# Substitutions in an antibody against ribosome-binding factor A

The target was ribosome-binding factor A from Nitratiruptoraceae, a bacterial protein that helps the small ribosomal subunit mature.

Target sequence: MKPSEIKRKRQASLLRELISEAVGQLDDERLHGITVTEVDVKKGGYDADVYIDKSFYSPEEQKEILKALKKAAPLLQSYCLEMSGWFKCPKFHFKFDELLDQQKKIEDLFAKIKEEK

The site lay mainly on two helical stretches, and the binder was an antibody Fv. All structures and binding outcomes here came from prediction, and none was measured.

Starting design: VH: DVQLQESGPSLVKPSQTLSLTCSVTGDVISVKSLSWIRKFPGNRLEYMGYVFLGVLISYNPSLKSRISITRDTSKNQYYLDLNSVTTEDTATYYCANLPKGYWGQGTLVTVSA VL: DIVLTQSPATLSVTPGNSVSLSCRASQSILILFHWYQQKSHESPRLLIKAITQRVSGIPSRFSGSGSGTDFTLSINSVETEDFGMYFCQQSSRAPFTFGGGTKLEIK

The predicted pose of the binder on its target:
């Protein structure tokens, strides 16, 4: 793994922890229960994708949560910059994590194939 | 550079509210968070809480029912209120910006009848 | 809360010798673990941040190491100006916590 990739993975790990703490302190109780599953710091370090577990939210709730997180993103970025002591902090782009749903669809498909014989 | 300085009473009676001020001078814009820490007799340090930009607030759960940390941006001051004090609250109180390592000089507060 | 346990409570050392100060955490800490020095009549001074990063102006004889729950501050060739209290501190999970301290004294 290249040194720059190691650095970005370390940043991602710290950001996951800091974002989780800060979101719990926001004045929007809908956000207090979210789970950050992954942070992906992009090449250059100017942007990061922040993934949220979708398991307990309807599509309508997911929409409202993303809207609230987008509004809070500059505050969260400023908090992470302060608490990390870094010279710069990436912009946050919040997304719901689709990986678990994709895994379940694949598992369900294989289960159906097995049942036929 | 940033300078932090605590001010307030050195003696408070039990059951009263302890109120302290942290004044920030120098590069005041660079101070976005302010923490309060106290050192008890015997050199034990206790983190009390912080405020970030007047928006994000975190208190030590052991103090949550008694503590309030606030900010006045027009005066570049942060405030600590600790309600219903007892002699066990006797300590040296510090304000600090922990990420950058800026600390005030500390102020001793004695809680005594 | 993450409890930080420092040992030993007091460490007596002759100047010129090397020492290691230990801090153990009750839960794993990823990165935000720090060391402070506090000399008599002074405020705490940040020495090492994020486990290993010496703060600007801190002599190279100070170094930090560790991971998970076990962390160490090492001082190579202790100088007379190094005597005082040393505290570990975590800012990984609220509430932030300090260790009980190690007193480094001349012997």
């Amino acid at each position: 793994m290249k040194p720059s990739e190691i650095k970005r993975k370390r940043q991602a790990s710290l950001l996951r922890e800091l974002i989780s703490e800060a979101v719990g302190q926001l004045d929007d109780e809908r956000l207090h229960g979210i789970t950050v599953t992954e942070v992906d710091v992009k090449k250059g370090g100017y942007d990061a994708d922040v993934y949220i577990d979708k398991s307990f939210y309807s599509p309508e709730e997911q929409k409202e949560i993303l809207k609230a997180l987008k509004k809070a993103a500059p505050l969260l970025q400023s908090y992470c910059l302060e608490m990390s002591g870094w010279f710069k902090c990436p912009k946050f782009h919040f997304k719901f994590d689709e990986l678990l749903d994709q895994q379940k669809k694949i598992e369900d498909l294989f289960a159906k194939i097995k049942e036929e014989k | 550079d940033v300078q932090l300085q605590e001010s307030g009473p050195s003696l408070v009676k039990p059951s009263q509210t302890l109120s302290l001020t942290c004044s920030v001078t120098g590069d005041v814009i660079s101070v976005k968070s302010l923490s309060w820490i106290r050192k008890f007799p015997g050199n034990r340090l206790e983190y009390m809480g912080y405020v970030f930009l007047g928006v994000l607030i975190s208190y030590n759960p052991s103090l949550k029912s008694r503590i309030s940390i606030t900010r006045d941006t027009s005066k570049n001051q942060y405030y600590l209120d600790l309600n219903s004090v007892t002699t066990e609250d006797t300590a040296t109180y510090y304000c600090a910006n922990l990420p950058k390592g800026y600390w005030g000089q500390g102020t001793l507060v004695t809680v005594s009848a | 809360d993450i409890v930080l346990t420092q040992s030993p409570a007091t460490l007596s050392v002759t100047p010129g010798n090397s020492v290691s100060l230990s801090c153990r955490a009750s839960q794993s800490i990823l990165i935000l673990f720090h060391w402070y020095q506090q000399k008599s009549h002074e405020s705490p001074r940040l020495l090492i941040k994020a486990i290993t990063q010496r703060v600007s102006g801190i002599p190279s004889r100070f170094s930090g190491s560790g991971s998970g729950t076990d962390f160490t501050l090492s001082i190579n060739s202790v100088e007379t100006e190094d005597f005082g209290m040393y505290f570990c501190q975590q800012s990984s999970r609220a509430p932030f916590t300090f260790g009980g301290g190690t007193k480094l004294e001349i012997k």

Residues are numbered sequentially along each chain, with the antibody's marked heavy or light and all others belonging to the target. The heavy chain initially covered Leu75, Ser78, Tyr79, Glu82 and Met83 on one stretch, along with Gln25 and Leu26. The light chain met Ser13, Leu14 and Glu17 on the other. Each mutant was built on the best design so far, the incumbent, and compared with it.

## Heavy Lys100→Gly

Heavy Lys100, in CDR-H3, formed a salt bridge with Glu82. With glycine there, predicted affinity held about steady, and the starting design stayed. Glycine made no lasting target contact. The bridge may have been worth little because pairing charges near solvent often barely repays the cost of shedding their water.

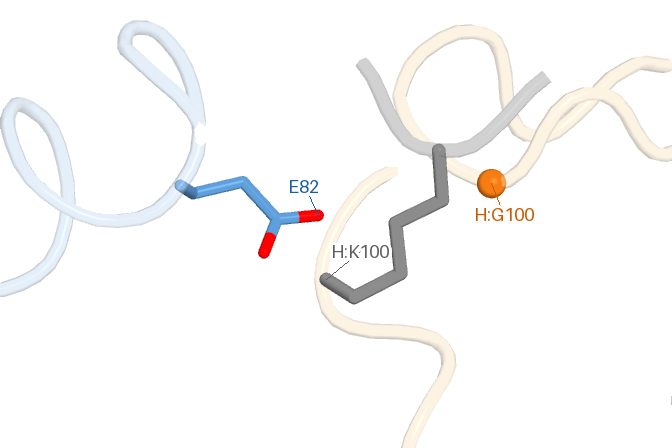
Heavy Lys100→Gly beside Glu82, with the old side chain gray, the new one orange and target residues blue. These views use one predicted model apiece and draw its polar contacts as dashes; a bond that most other predictions lack is treated as absent in the text.

## Heavy Leu56→Pro

Heavy Leu56, in CDR-H2, packed against Gln25, Leu26, Leu75 and Tyr79. Proline seemed to hurt modelled binding badly and was dropped. The mutant could not be placed confidently on the target. Proline has less reach than leucine and restricts the backbone, so it probably could not fill this largely hydrophobic patch.

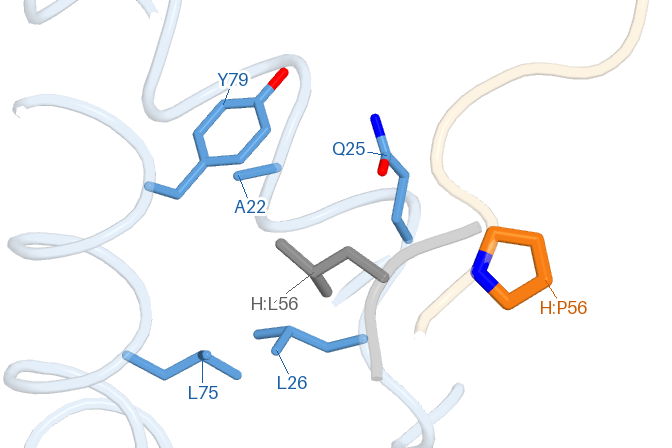
Heavy Leu56→Pro laid onto the earlier design's pose, with Gln25, Leu26, Leu75 and Tyr79.

## Heavy Phe52→Arg and light Ser92→Glu

Heavy Phe52 lay against Leu75, Ser78, Tyr79 and Glu82, while light Ser92, in CDR-L3, hydrogen-bonded to Glu17. The pair proved strongly unfavorable to predicted binding and was discarded. No reliable pose emerged. Arginine put a charge where a nonpolar ring had packed, and glutamate may have repelled Glu17, so either could have been responsible.

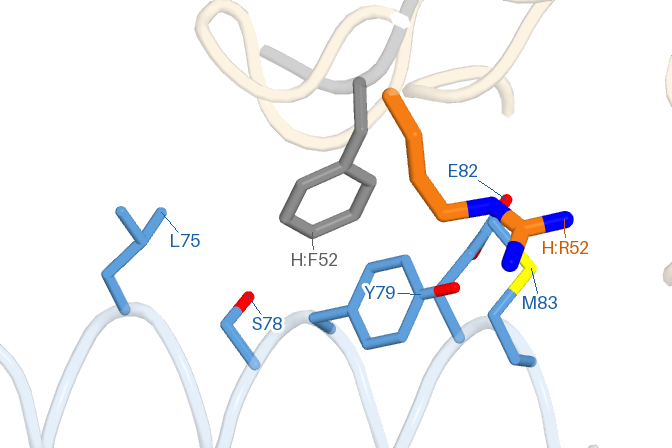
Heavy Phe52→Arg laid onto the earlier design's pose, with Leu75, Ser78, Tyr79 and Glu82.

## Light Ser92→Asn

This time light Ser92, the hydrogen-bond partner of Glu17, changed alone. The calculation suggested better binding, and the mutant became the incumbent. Asparagine kept the bond, and light Leu32 gained a contact with Ser84. The longer, neutral side chain may have reached Glu17 more comfortably and let the neighboring loop settle.

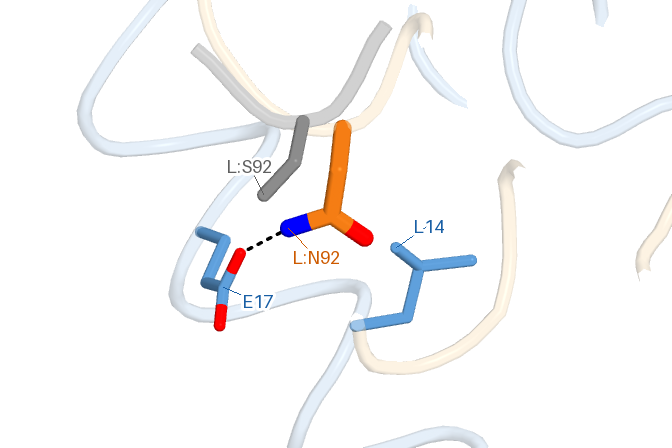
Light Ser92→Asn with Leu14 and Glu17.

## Heavy Ser33→Met and light Ala94→Thr

Heavy Ser33, in CDR-H1, touched Glu82 and hydrogen-bonded to it, with a backbone bond as well. Light Ala94 only grazed Glu21. With both substitutions, predicted affinity rose, and both were carried forward.

Methionine gave up Glu82 to pack against Tyr79 and Met83, while threonine made side-chain and backbone hydrogen bonds with Glu21. Light Leu32 and light Phe96 also reached Met83, which heavy Tyr50 released. Either the hydrophobic packing or the added bonds could have explained the gain.

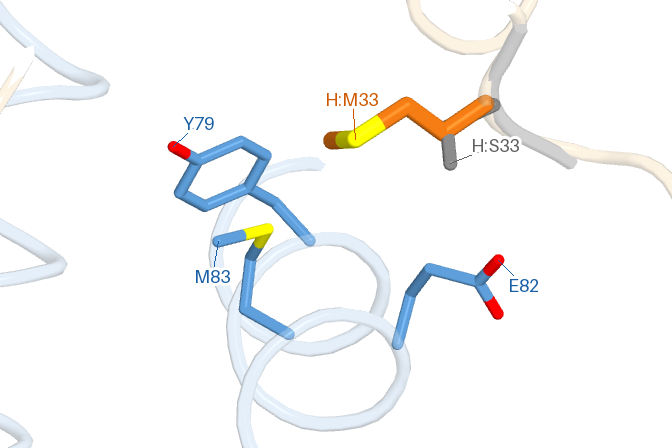
Heavy Ser33→Met with Tyr79, Glu82 and Met83.

## Heavy Leu56→Arg and heavy Pro99→Ala

Heavy Leu56 still occupied the patch around Leu26 and Leu75, and heavy Pro99 rested on Glu82. Together the substitutions appeared very damaging to modelled binding, and neither was kept. The binding position became uncertain. Burying arginine among nonpolar side chains would be costly, though losing proline might also have loosened CDR-H3.

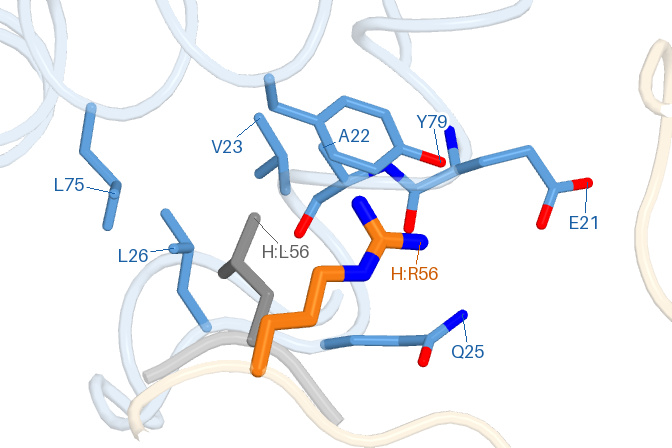
Heavy Leu56→Arg with Gln25, Leu26, Leu75 and Tyr79.

## Heavy Leu56→Tyr and heavy Lys100→Phe

Aromatic rings replaced heavy Leu56, next to Leu75 and Tyr79, and heavy Lys100, the salt-bridge partner of Glu82. The combination was computed to be highly unfavorable, leaving the incumbent in place. There was no dependable pose to inspect. Since the lysine had earlier been dispensable, I suspected a poor fit for tyrosine, but phenylalanine could have caused crowding of its own.

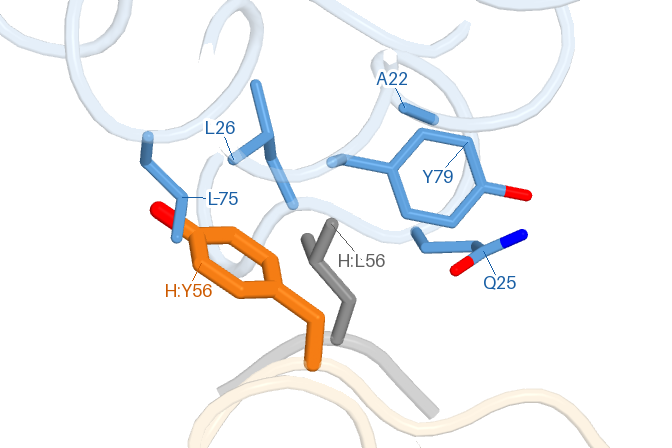
Heavy Leu56→Tyr laid onto the earlier design's pose, with Gln25, Leu26, Leu75 and Tyr79.

## Light Thr52→Ser and light Asn92→Leu

Light Thr52, in CDR-L2, had no steady target contact, whereas light Asn92 hydrogen-bonded to Glu17. The prediction pointed to better binding, and this mutant took over as the incumbent.

Serine stayed clear of the target, and leucine packed against Glu17, presumably along its nonpolar stem. Heavy Leu53 picked up Leu75, light Leu30 moved from Ser13 to Leu14, and light Leu32 lost Met83. Position 92 may have rewarded a close, uncharged fit more than a hydrogen bond, although an indirect effect of the serine could not be excluded.

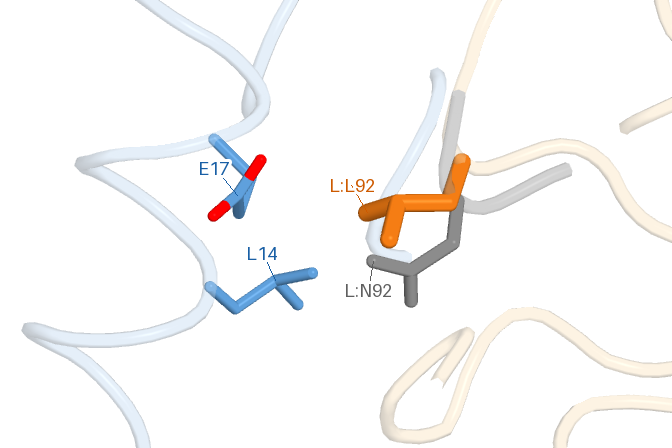
Light Asn92→Leu with Leu14 and Glu17.

## Light Arg93→Asn and light Thr94→Ala

Light Arg93 formed a salt bridge with Glu17 and leaned on Glu21, to which light Thr94 was hydrogen-bonded. With both replaced, expected affinity was about the same, so the incumbent stood.

Asparagine hydrogen-bonded to Glu21, and alanine preserved the backbone bond. Heavy Tyr50 lost its hold on Gln25 and its bond to Tyr79, while heavy Ser58 came against Gln25. The new contacts may have offset those lost.

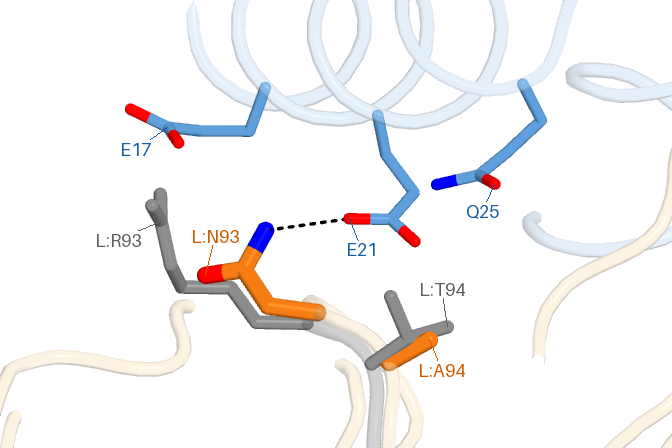
Light Arg93→Asn and light Thr94→Ala with Glu17, Glu21 and Gln25.

## Heavy Leu56→Phe and light Arg93→Gly

Heavy Leu56 sat among Gln25, Leu26, Leu75 and Tyr79, and light Arg93 spanned Glu17 and Glu21. These substitutions seemed to weaken predicted binding greatly and were rejected.

Phenylalanine kept leucine's partners and added Ala22 and Leu76, while glycine made no stable contact. Heavy Tyr50 stopped packing on Gln25, heavy Leu53 left Leu75, and light Leu32 lost a contact with Leu18. The ring may have displaced its neighbors despite touching more of the target, or glycine may have left CDR-L3 slack and poorly attached.

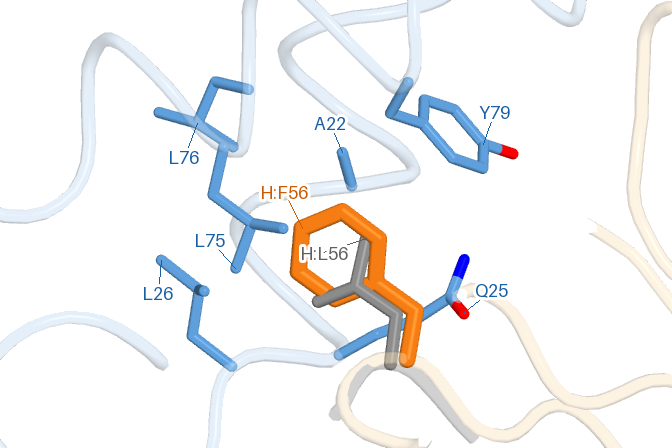
Heavy Leu56→Phe with Ala22, Gln25, Leu26, Leu75, Leu76 and Tyr79.

## Light Leu30→Val

Light Leu30, in CDR-L1, packed against Leu14. Shortening it to valine appeared inconsequential for modelled binding, and leucine was retained. Valine still reached Leu14. Light Ile31 gained Arg10 and light Leu32 regained Met83, while heavy Leu53 lost Leu75. Either aliphatic side chain apparently served at this edge of the site.

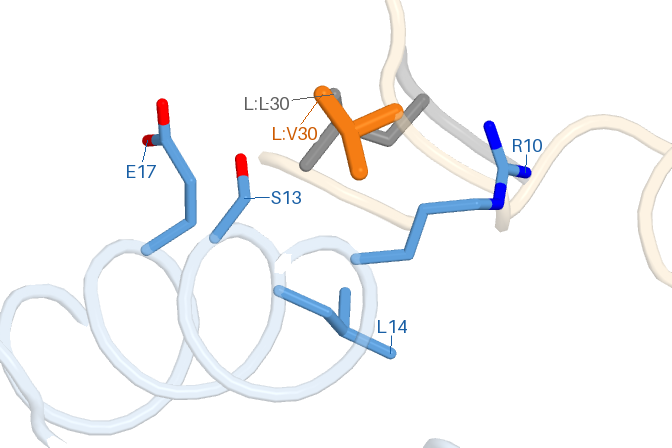
Light Leu30→Val with Arg10, Ser13, Leu14 and Glu17.

## Heavy Phe52→Leu and heavy Leu56→Val

Heavy Phe52 covered the helix from Leu75 to Glu82, and heavy Leu56 linked Leu75 and Tyr79 to Gln25 and Leu26. The calculation indicated much poorer binding, and the mutant was set aside.

The new leucine touched only Tyr79 and the valine only Leu75. Heavy Tyr50 lost Tyr79 and its packing on Gln25. A new bond from heavy Ser58 to Gln25 and packing of light Thr94 on Glu21 evidently did not compensate. Both replacements were hydrophobic, but together they were probably too small to fill the space.

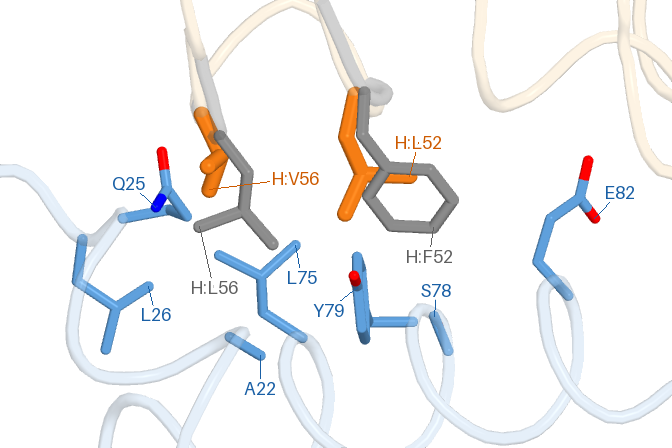
Heavy Phe52→Leu and heavy Leu56→Val with Gln25, Leu26, Leu75, Ser78, Tyr79 and Glu82.

## Light Arg93→Met and light Thr94→Leu

Light Arg93 paired with Glu17, and light Thr94 bonded to Glu21. With nonpolar residues at both positions, predicted affinity fell, and the incumbent remained. Methionine merely brushed the two glutamates, leucine packed on Glu21 without hydrogen bonds, and light Leu32 lost Leu18. Unlike the asparagine and alanine pair, this one left both carboxylates without polar partners at these positions, a likely cause of the decline.

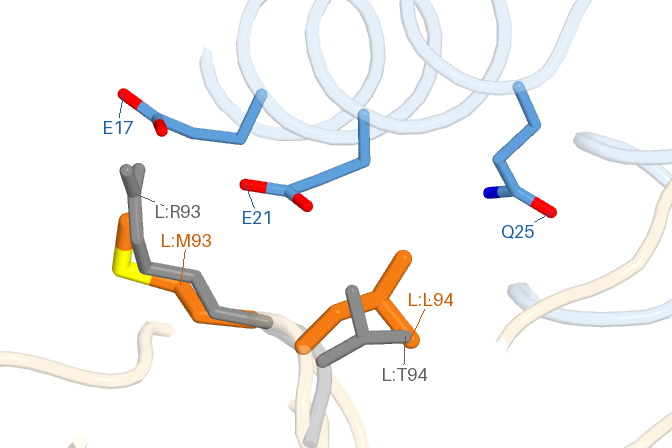
Light Arg93→Met and light Thr94→Leu with Glu17, Glu21 and Gln25.

## Heavy Met33→Leu

Heavy Met33 packed against Tyr79 and Met83. Leucine seemed to matter little to computed binding, so methionine stayed. The new side chain lay against Glu82 instead, and light Leu32 lost Leu18. The contacts did not explain why these losses cost so little.

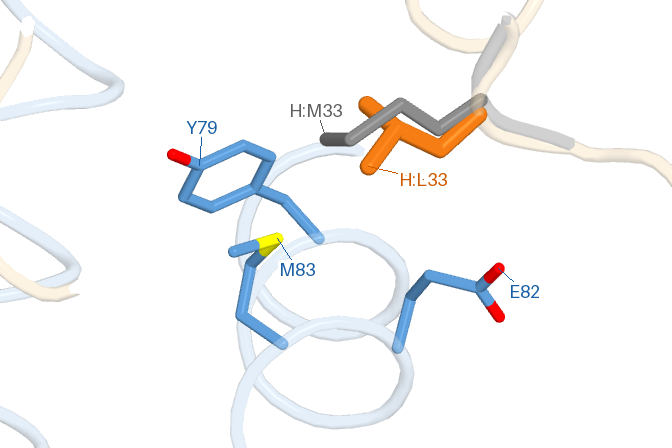
Heavy Met33→Leu with Tyr79, Glu82 and Met83.

## Light Arg93→Asn

Light Arg93, which bridged to Glu17 and packed on Glu21, was replaced alone. The substitution was predicted to be roughly neutral and was not adopted. Asparagine again hydrogen-bonded to Glu21, and light Leu32 lost Leu18. A neutral hydrogen-bond donor could apparently stand in for the charge. Because the earlier mutant that also carried light Thr94→Ala fared similarly, the threonine hydroxyl looked dispensable too, at least beside asparagine.

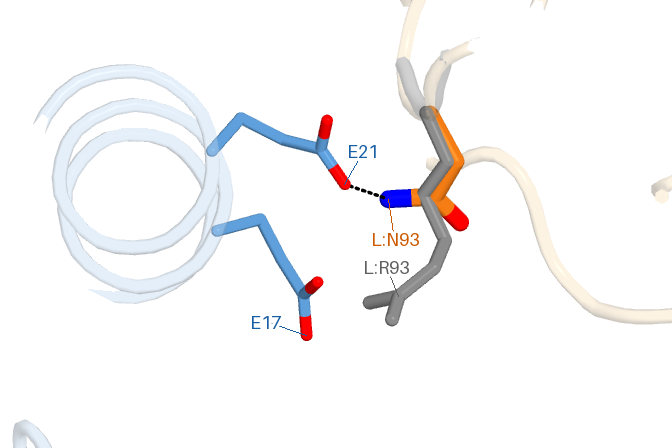
Light Arg93→Asn with Glu17 and Glu21.

## The resulting design

The best design carried heavy Ser33→Met together with light Thr52→Ser, Ser92→Leu (by way of asparagine) and Ala94→Thr. It was predicted to bind far better than the starting antibody, with a confidently modelled interface.

Final design: VH: DVQLQESGPSLVKPSQTLSLTCSVTGDVISVKMLSWIRKFPGNRLEYMGYVFLGVLISYNPSLKSRISITRDTSKNQYYLDLNSVTTEDTATYYCANLPKGYWGQGTLVTVSA VL: DIVLTQSPATLSVTPGNSVSLSCRASQSILILFHWYQQKSHESPRLLIKAISQRVSGIPSRFSGSGSGTDFTLSINSVETEDFGMYFCQQSLRTPFTFGGGTKLEIK

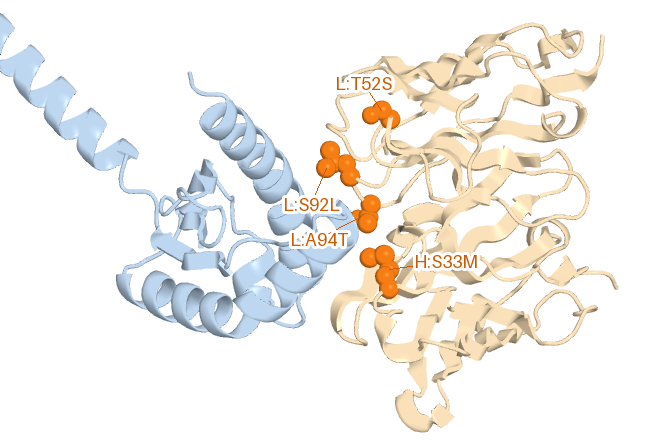
The whole final complex, with the target pale blue, the binder pale orange and side chains that differ from the start as orange spheres.

## What this target wants from a binder

The predictions favored closely fitted hydrophobic packing around Leu26, Leu75 and Tyr79, supplied by heavy Leu56 and heavy Phe52, with heavy Tyr50 hydrogen-bonding to Gln25 and Tyr79 alongside. Every mutant that altered either of the first two fared far worse, although only proline at heavy 56 was tested alone. Rigid, charged, smaller or bulkier replacements there looked best avoided.

Along the acidic face, the predictions favored an uncharged residue at light 92, with leucine in the best design, and some hydrogen bonding to Glu17 or Glu21 from light 93 and 94. Arginine or asparagine served at 93, and the small threonine or alanine at 94 kept a backbone bond. Putting large nonpolar residues at both was disfavored.

Elsewhere the modelled interface was more forgiving, accepting methionine or leucine at heavy 33 and leucine or valine at light 30. The salt bridges from heavy Lys100 and light Arg93 could each be given up with little predicted cost, so filling the hydrophobic patch appeared to matter more than matching the target's charges.